Editing a nanobody against a tetratricopeptide repeat protein from Paracoccus fistulariae

Target sequence: MQVFSETGCAHGNVISCSDEGMLIIAGLNPDGDLQRAVTLVQQGCDRDYARACTNLGYLHFTGTAVSQSPEKAASYYRRGCDGGSAAGCRNLGLMVAQGDVPQKGLPSVDELLDRACDLGDVTAC

Starting nanobody, numbered sequentially along the chain, as is the target: DVQLVESGGGLVQPGGSLRLSCAASESISRFSAMAWYRQGPGEQRELVAVIFPGIPPLYADSVKGRFTISRDNAKNMVYLLMSNLRPEDTAVYYCNRVNSKPWGQGTQVTVSS

This is the structural model for those sequences.
């Protein structure tokens, strides 16, 4: 299995590998292995790197490289939010506000936006 | 279907700067990833930069540190600020949503010494 980056990903940096996965998915390499790309992002999220979880949420929300699933997207955004991703919190809040997923078991929209604000997203304040 | 119009290309000397613009015909979802691609003479189209919701922008290694992608959702615009341009940056530049068709006509950037 080839690692595409000679930087942090080649040296086992899970965040660098997640970023490489997103570049493959964005179509940087038409010969790129989309399954490997998703695996790299998943591995970052499995290590509780909040940015990787937010990225994985994005992939499931849009159906990019994986089947679209609002339920999976909300779950991964929640993990990103809980891990300190302001964007994860904001994106989950927007999904709930727009009815993409039921609010049951999730924080309220206000709680999610307040957390995004606390995490540095001043547009959520 | 969103129509995308690229502009801002031109002839520039090595070391110069250009700002490319991408205008969308209708609102771009704040959850959509937007990207710039380029195609040099005799080459396949390659990703240059992408701006995803919820993460910092990502860049191809060949342009890191020289190019900056940004978006203005209120104006339905995506930008590519290119600095320290090199002859190998010569290409037609296209913007698009990630994994979307069709392509616009692009904007030509020519860097010649």
């Amino acid at each position: 299995m080839q690692v595409f980056s000679e930087t942090g990903c080649a040296h086992g940096n899970v965040i660098s590998c997640s970023d490489e996965g997103m570049l493959i998915i964005a179509g940087l390499n038409p010969d790129g292995d989309l399954q490997r790309a998703v695996t790299l992002v998943q591995q970052g999220c499995d290590r509780d790197y909040a940015r990787a979880c937010t990225n994985l949420g994005y992939l499931h929300f849009t159906g990019t490289a994986v089947s679209q699933s609002p339920e999976k997207a909300a779950s991964y955004y929640r993990r990103g939010c809980d891990g300190g991703s302001a964007a994860g919190c904001r994106n989950l809040g927007l999904m709930v506000a727009q009815g993409d997923v039921p609010q049951k078991g999730l924080p309220s929209v206000d709680e999610l936006l307040d957390r995004a604000c606390d995490l540095g997203d001043v547009t959520a304040c | 279907d969103v129509q995308l119009v690229e502009s801002g290309g031109g002839l520039v000397q090595p070391g110069g700067s250009l700002r490319l613009s991408c205008a969308a015909s209708e609102s771009i979802s704040r959850f959509s990833a937007m990207a710039w691609y380029r195609q040099g003479p005799g080459e396949q189209r390659e990703l240059v930069a992408v701006i995803f919701p919820g993460i910092p922008p990502l860049y191809a290694d060949s342009v890191k540190g020289r190019f900056t992608i940004s978006r203005d959702n209120a104006k339905n615009m995506v930008y590519l600020l290119m600095s320290n341009l090199r002859p190998e940056d010569t290409a037609v530049y296209y913007c698009n949503r990630v994994n979307s068709k069709p392509w616009g006509q692009g904007t030509q950037v020519t860097v010649s010494s």

All structures and effects on binding here are computed, so they are best read as plausible guesses and not as measurements.

Step 1. The edit is Phe52 to Arg, in the binder's CDR2 loop. The starting design has no reliable placement on the target, so no contacts can be assigned to the phenylalanine. The variant underperforms in silico, and the starting design remains the running best. The arginine version also fails to settle anywhere, which leaves no contacts to explain the drop.

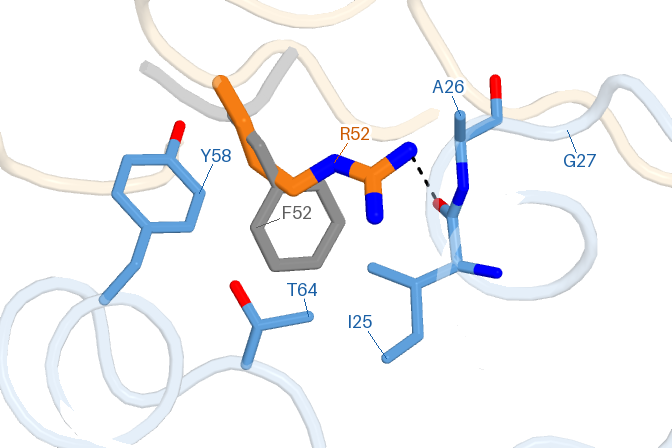
Phe52 to Arg, with the old binder overlaid on the new pose, showing the old side chain in gray, the new one in orange and target residues, including Ile25, Ala26 and Tyr58, in blue. In every panel, a dashed line is a polar contact in that particular model; the discussion ignores those that don't recur across predictions.

Step 2. In CDR1, the edit is Phe31 to Ile, again replacing a residue with no dependable partners. Predicted affinity is about the same, and the edit is not kept. Ile31 makes no consistent contact with the target, so this says little about what the position needs.

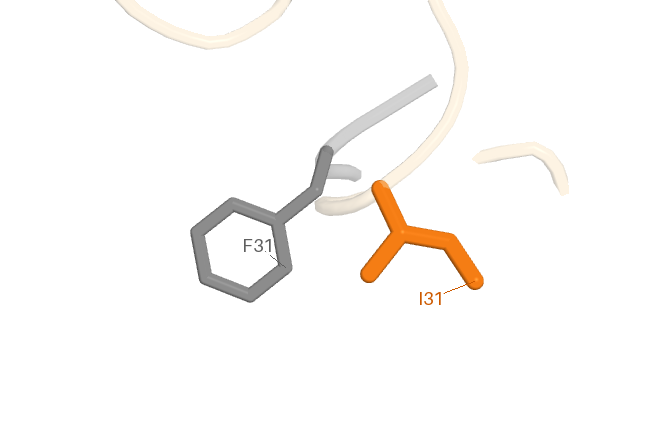
Phe31 to Ile, with the old binder overlaid on the new pose and no target residue close enough to draw.

Step 3. Leu58 to Val shortens a CDR2 side chain whose position against the target is still uncertain. The edit is predicted to be helpful, and this design becomes the running best. Val58 rests against the target's Asp19, Met22 and Leu23, all in a helix. A compact, branched hydrophobic group may fit this surface more easily than the longer leucine does.

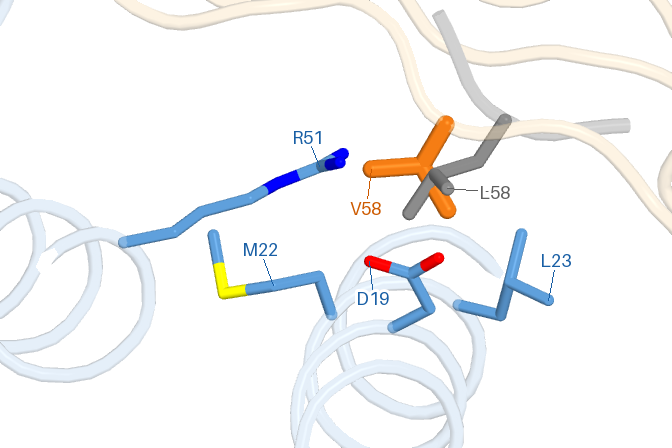
Leu58 to Val, with target residues Asp19, Met22, Leu23 and Arg51.

Step 4. The edit is Pro53 to Gly in CDR2, where the proline lies against the target's Tyr58. Predicted affinity is much higher, and Gly53 joins Val58 in the running best. The glycine only grazes Tyr58, but the backbone of binder Phe31 now hydrogen bonds to that tyrosine, and framework Arg45 meets the target's Leu28. A salt bridge from binder Lys64 to target Asp19 disappears. Removing the rigid ring probably lets the binder seat itself differently, with the benefit arising away from the edited residue.

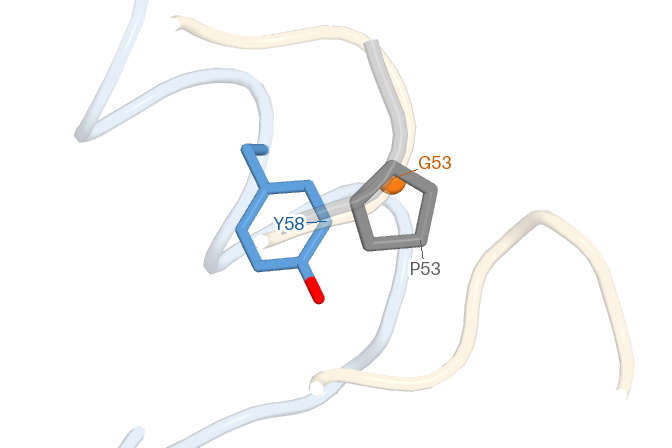
Pro53 to Gly, with the target's Tyr58.

Step 5. Ala33 to Pro alters a CDR1 residue that just brushes the target's Tyr58. This is predicted to be very harmful, and the alanine stays. The binder no longer has a well-defined position on the target. Proline restricts backbone angles and lacks an amide hydrogen, so it may distort the base of CDR1.

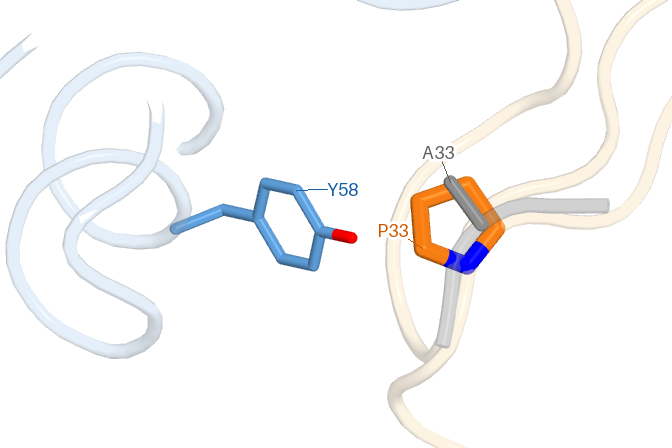
Ala33 to Pro, with the target's Tyr58.

Step 6. Phe31 to Tyr adds a hydroxyl to a CDR1 ring that now leans on the target's Phe61, while the residue's backbone hydrogen bonds to target Tyr58. The variant outperforms the running best in silico and replaces it. Tyr31 keeps both interactions and adds a hydrogen bond to the target's Gln98. The likely advantage is that the hydroxyl reaches a polar partner without disturbing the aromatic packing.

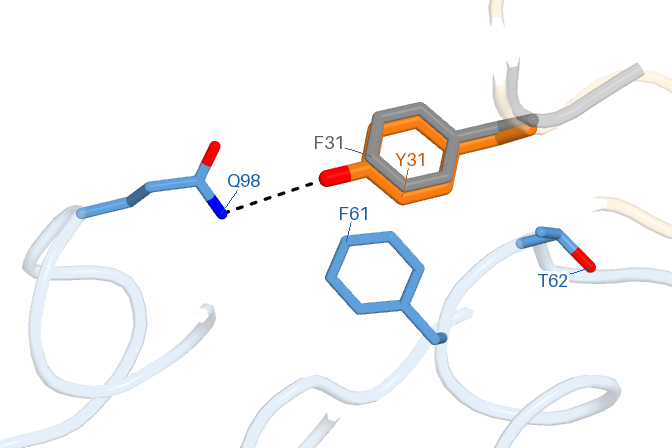
Phe31 to Tyr, with target residues Phe61, Thr62 and Gln98.

Step 7. In CDR3, Asn99 to Leu puts a hydrophobic side chain in place of a polar one that skims the target's Ile25. The edit is predicted to weaken binding greatly and is dropped. Yet Leu99 packs against target Ile25 and Pro30. The binder's Tyr37 and Val98 also gain packing on target Ala26 and Ile25, respectively, and its Ala33 backbone bonds to target Tyr58. Against this, binder Pro57 loses a backbone hydrogen bond to target Arg51. These contacts do not readily explain so large a decline, and they show that touching more of the target need not improve a design.

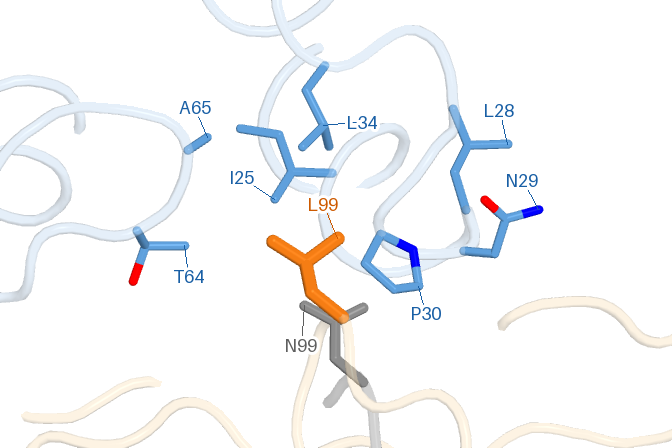
Asn99 to Leu, with target residues including Ile25, Leu28 and Pro30.

Step 8. Ala33 to Pro comes up again, now with Tyr31 nearby in CDR1, and the alanine still has only a glancing contact with target Tyr58. Predicted affinity is far lower, so the running best is unchanged. As before, the complex has no reliable arrangement. The same result in both backgrounds supports the idea that the backbone here cannot accommodate proline.

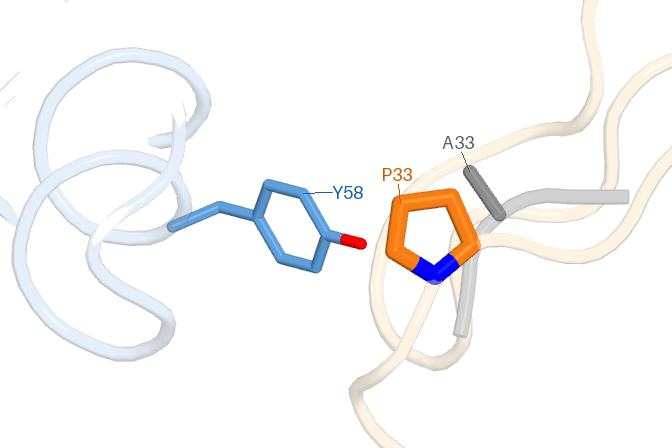
Ala33 to Pro in the Tyr31 design, with the target's Tyr58.

Step 9. The edit is Pro57 to Ser in CDR2, where the proline's backbone accepts a hydrogen bond from the target's Arg51. The variant underperforms by a wide margin in silico and is set aside. Ser57 is left at the very edge of contact with Arg51, without the bond. Serine is more flexible and more polar than proline, and either property might alter this part of the loop.

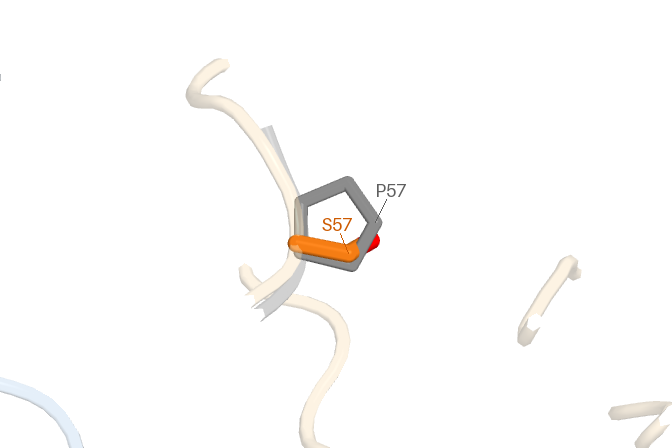
Pro57 to Ser, with no target residue close enough to draw.

Step 10. Pro57 to Ala replaces the same proline, with its backbone bond to target Arg51, by a small nonpolar residue. The edit is predicted to be harmless, but it brings no gain and Pro57 stays. Like serine, alanine loses the hydrogen bond and hardly reaches Arg51. Neither the lost bond nor the missing ring can therefore be the whole reason for serine's result. The position may prefer a nonpolar side chain, although the contacts do not distinguish the two variants.

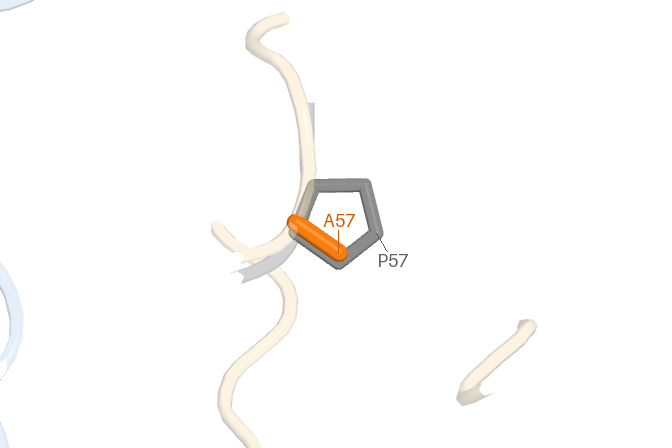
Pro57 to Ala, with no target residue near enough to be shown.

Step 11. Phe52 to Asn changes a CDR2 residue that, in the running best, sits against the target's Met22 and Tyr58. This is predicted to weaken binding severely, and the phenylalanine is retained. With Asn52, the binder has no dependable pose. A small polar amide probably cannot replace a broad nonpolar ring between methionine and tyrosine, a reading that also fits the poor showing of arginine in step 1.

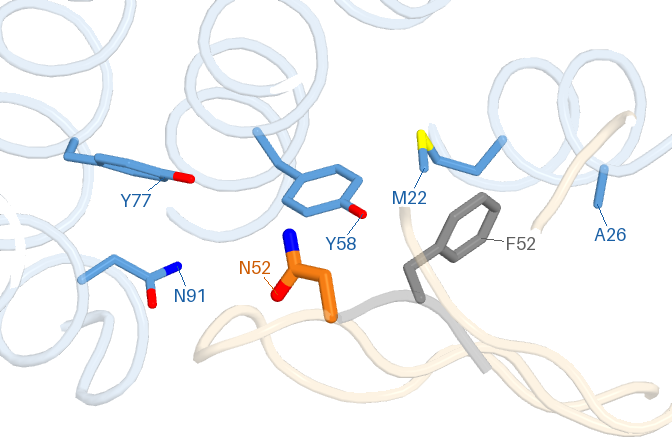
Phe52 to Asn, with target residues including Met22, Ala26 and Tyr58.

Step 12. The edit is Asn99 to Pro, at the CDR3 residue that lightly touches target Ile25. Predicted affinity falls steeply, and the edit is not carried forward. Pro99 has no lasting contact with the target, and binder Arg45 comes away from target Leu28. Since leucine also fares badly here despite its extra packing, asparagine may matter more for the shape or polarity of CDR3 than for direct contact.

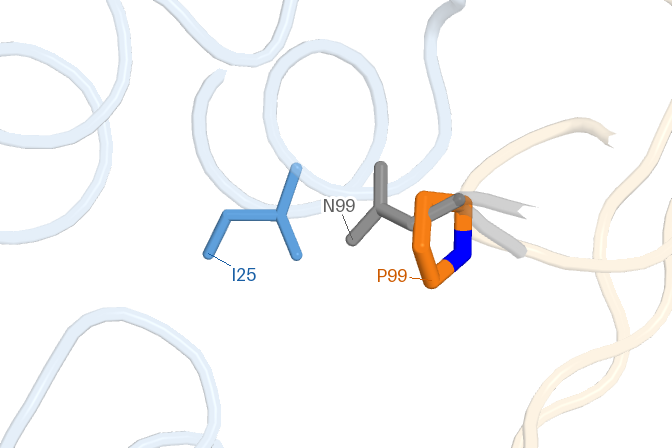
Asn99 to Pro, with the target's Ile25.

Step 13. Val98 to Leu lengthens a CDR3 side chain that packs against the target's Ala26. It is predicted to be strongly harmful, so Val98 remains. Leu98 still meets Ala26, but the surrounding contacts rearrange. Binder Tyr37 loses its hydrogen bond to the backbone of Ala26, and both Tyr37 and Arg45 leave target Leu28. Instead, the binder's Leu47 and Val58 touch Leu28, and its Phe52 reaches Ala26. The extra bulk seems to push this part of the target out of its fit against the framework.

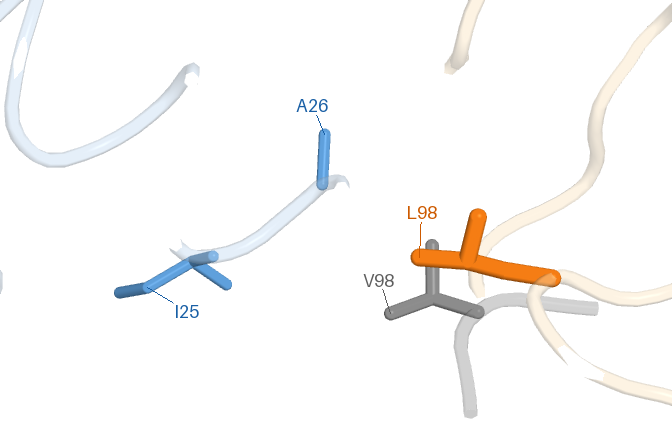
Val98 to Leu, with target residues Ile25 and Ala26.

Step 14. Gly54 to Val adds a side chain to a CDR2 residue whose backbone hydrogen bonds to the target's Asn91. The variant heavily underperforms in silico and is discarded. Val54 keeps that bond and gains packing on target Tyr58, but binder Tyr31 loses its hydrogen bond to target Gln98. Glycine can adopt backbone angles that are costly for valine, so the loop may be strained or crowded enough to shift neighboring CDR1.

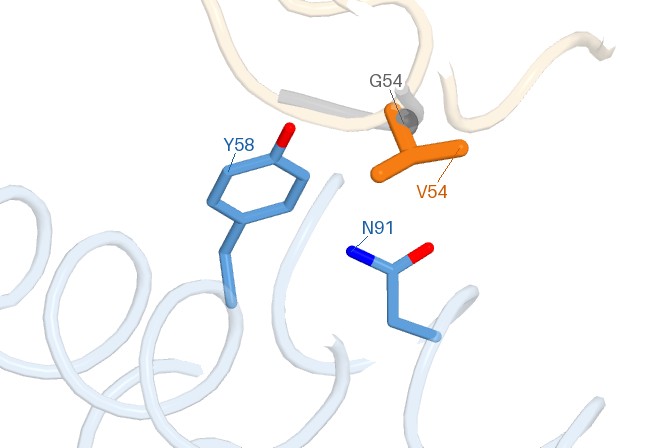
Gly54 to Val, with target residues Tyr58 and Asn91.

Step 15. In CDR1, the edit is Tyr31 to Met. The tyrosine stacks up against target Phe61, hydrogen bonds to target Gln98 and, through its backbone, bonds to target Tyr58. Predicted affinity is much lower, and the running best keeps Tyr31. Met31 preserves the backbone bond and packs on both Tyr58 and Phe61, but the Gln98 bond is gone, as is the bond from binder Pro57 to target Arg51. A flexible nonpolar chain apparently cannot stand in for a rigid ring with a polar tip.

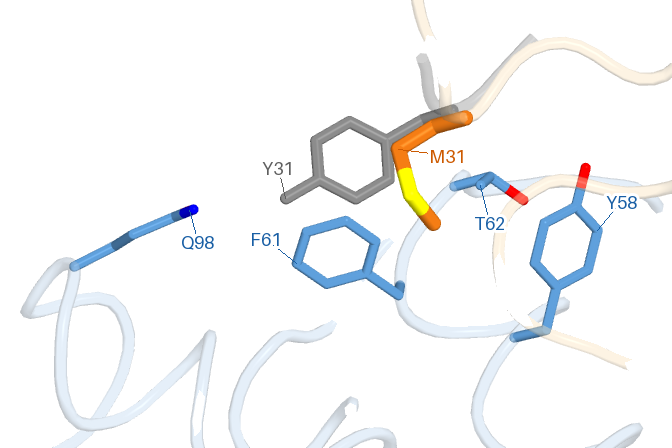
Tyr31 to Met, with target residues Tyr58, Phe61, Thr62 and Gln98.

Step 16. Gly54 to Asp places a negative charge at the CDR2 position whose backbone bonds to target Asn91. The edit is predicted to weaken binding sharply and is rejected. Asp54 loses that bond and makes only faint contact with the target's Ala87, Arg90 and Asn91, forming no salt bridge with the arginine. With both a hydrophobic and a charged replacement faring poorly, the position probably needs glycine's small size or backbone freedom.

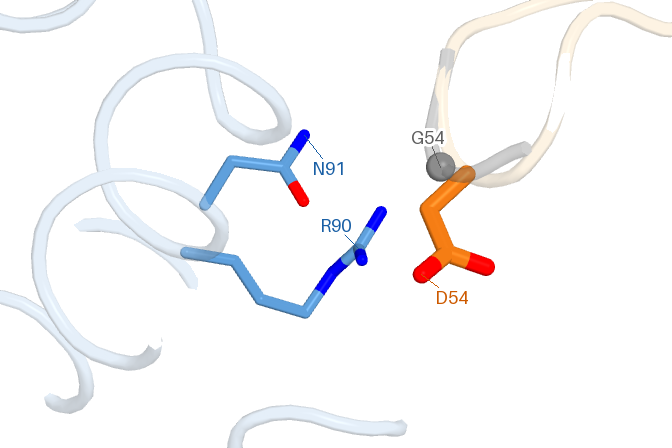
Gly54 to Asp, with target residues Arg90 and Asn91.

Step 17. Tyr31 to Leu puts a branched aliphatic group in place of the CDR1 residue that engages target Tyr58, Phe61 and Gln98. This is predicted to be highly harmful, and Tyr31 stays. Leu31 retains only a marginal contact with Tyr58. Elsewhere, binder Tyr37 loses its bond to target Ala26, Arg45 leaves target Leu28, and Leu47 slides from Ala26 to Leu28. The salt bridge between binder Lys64 and target Asp19 returns. These distant shifts suggest that Tyr31 helps set the orientation of the whole binder.

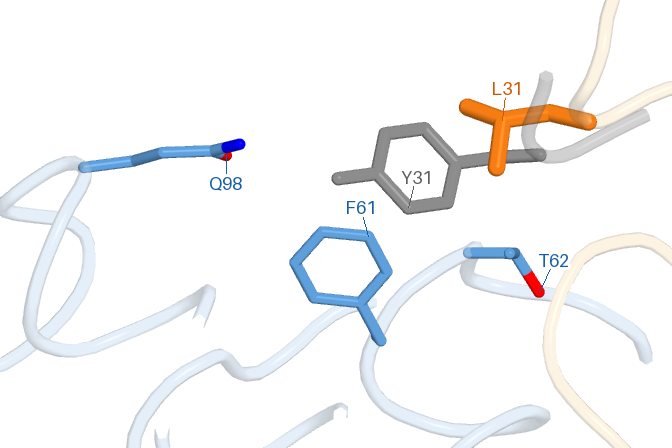
Tyr31 to Leu, with target residues Phe61, Thr62 and Gln98.

The best design overall is the one from step 6, carrying Leu58 to Val, Pro53 to Gly and Phe31 to Tyr. Its predicted affinity is far higher than that of the start, although the modelled interface is only moderately certain.

Final sequence: DVQLVESGGGLVQPGGSLRLSCAASESISRYSAMAWYRQGPGEQRELVAVIFGGIPPVYADSVKGRFTISRDNAKNMVYLLMSNLRPEDTAVYYCNRVNSKPWGQGTQVTVSS

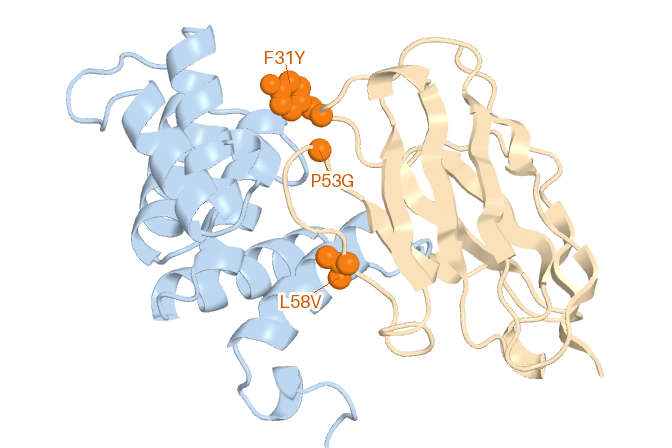
The whole final complex, with the target in pale blue, the binder in pale orange and the side chains that differ from the start as orange spheres.

Around the target's Tyr58, the predictions favor aromatic side chains supported by an adaptable CDR2 backbone. Binder position 31 does best with tyrosine, which combines packing on target Phe61 with a hydrogen bond to target Gln98. Position 52 favors phenylalanine against target Met22 and Tyr58. Glycine is preferred at 53 and at 54, whose backbone bonds to target Asn91, while neighboring Ile55 covers target Asn55 and Tyr58.

Along the target's stretch from Asp19 to Leu28, the predictions favor compact hydrophobic residues: valine at binder position 58 against Asp19 and Leu23, and valine at 98 against Ala26. The binder's Leu47 and Val50 also meet Ala26, and its framework residues Tyr37, Arg45 and Trp103 gather around Leu28, with Tyr37 bonding to the Ala26 backbone. None of these five is edited, so their preferences remain untested. Position 57, near target Arg51, accepts proline or alanine.

The predictions argue against proline at binder positions 33 and 53, arginine or asparagine at 52, valine or aspartate at 54, serine at 57, leucine at 58 or 98, leucine or proline in place of Asn99, and methionine or leucine in place of Tyr31. Above all, they disfavor extra local packing when it displaces the contacts that appear to hold the rest of the binder in position.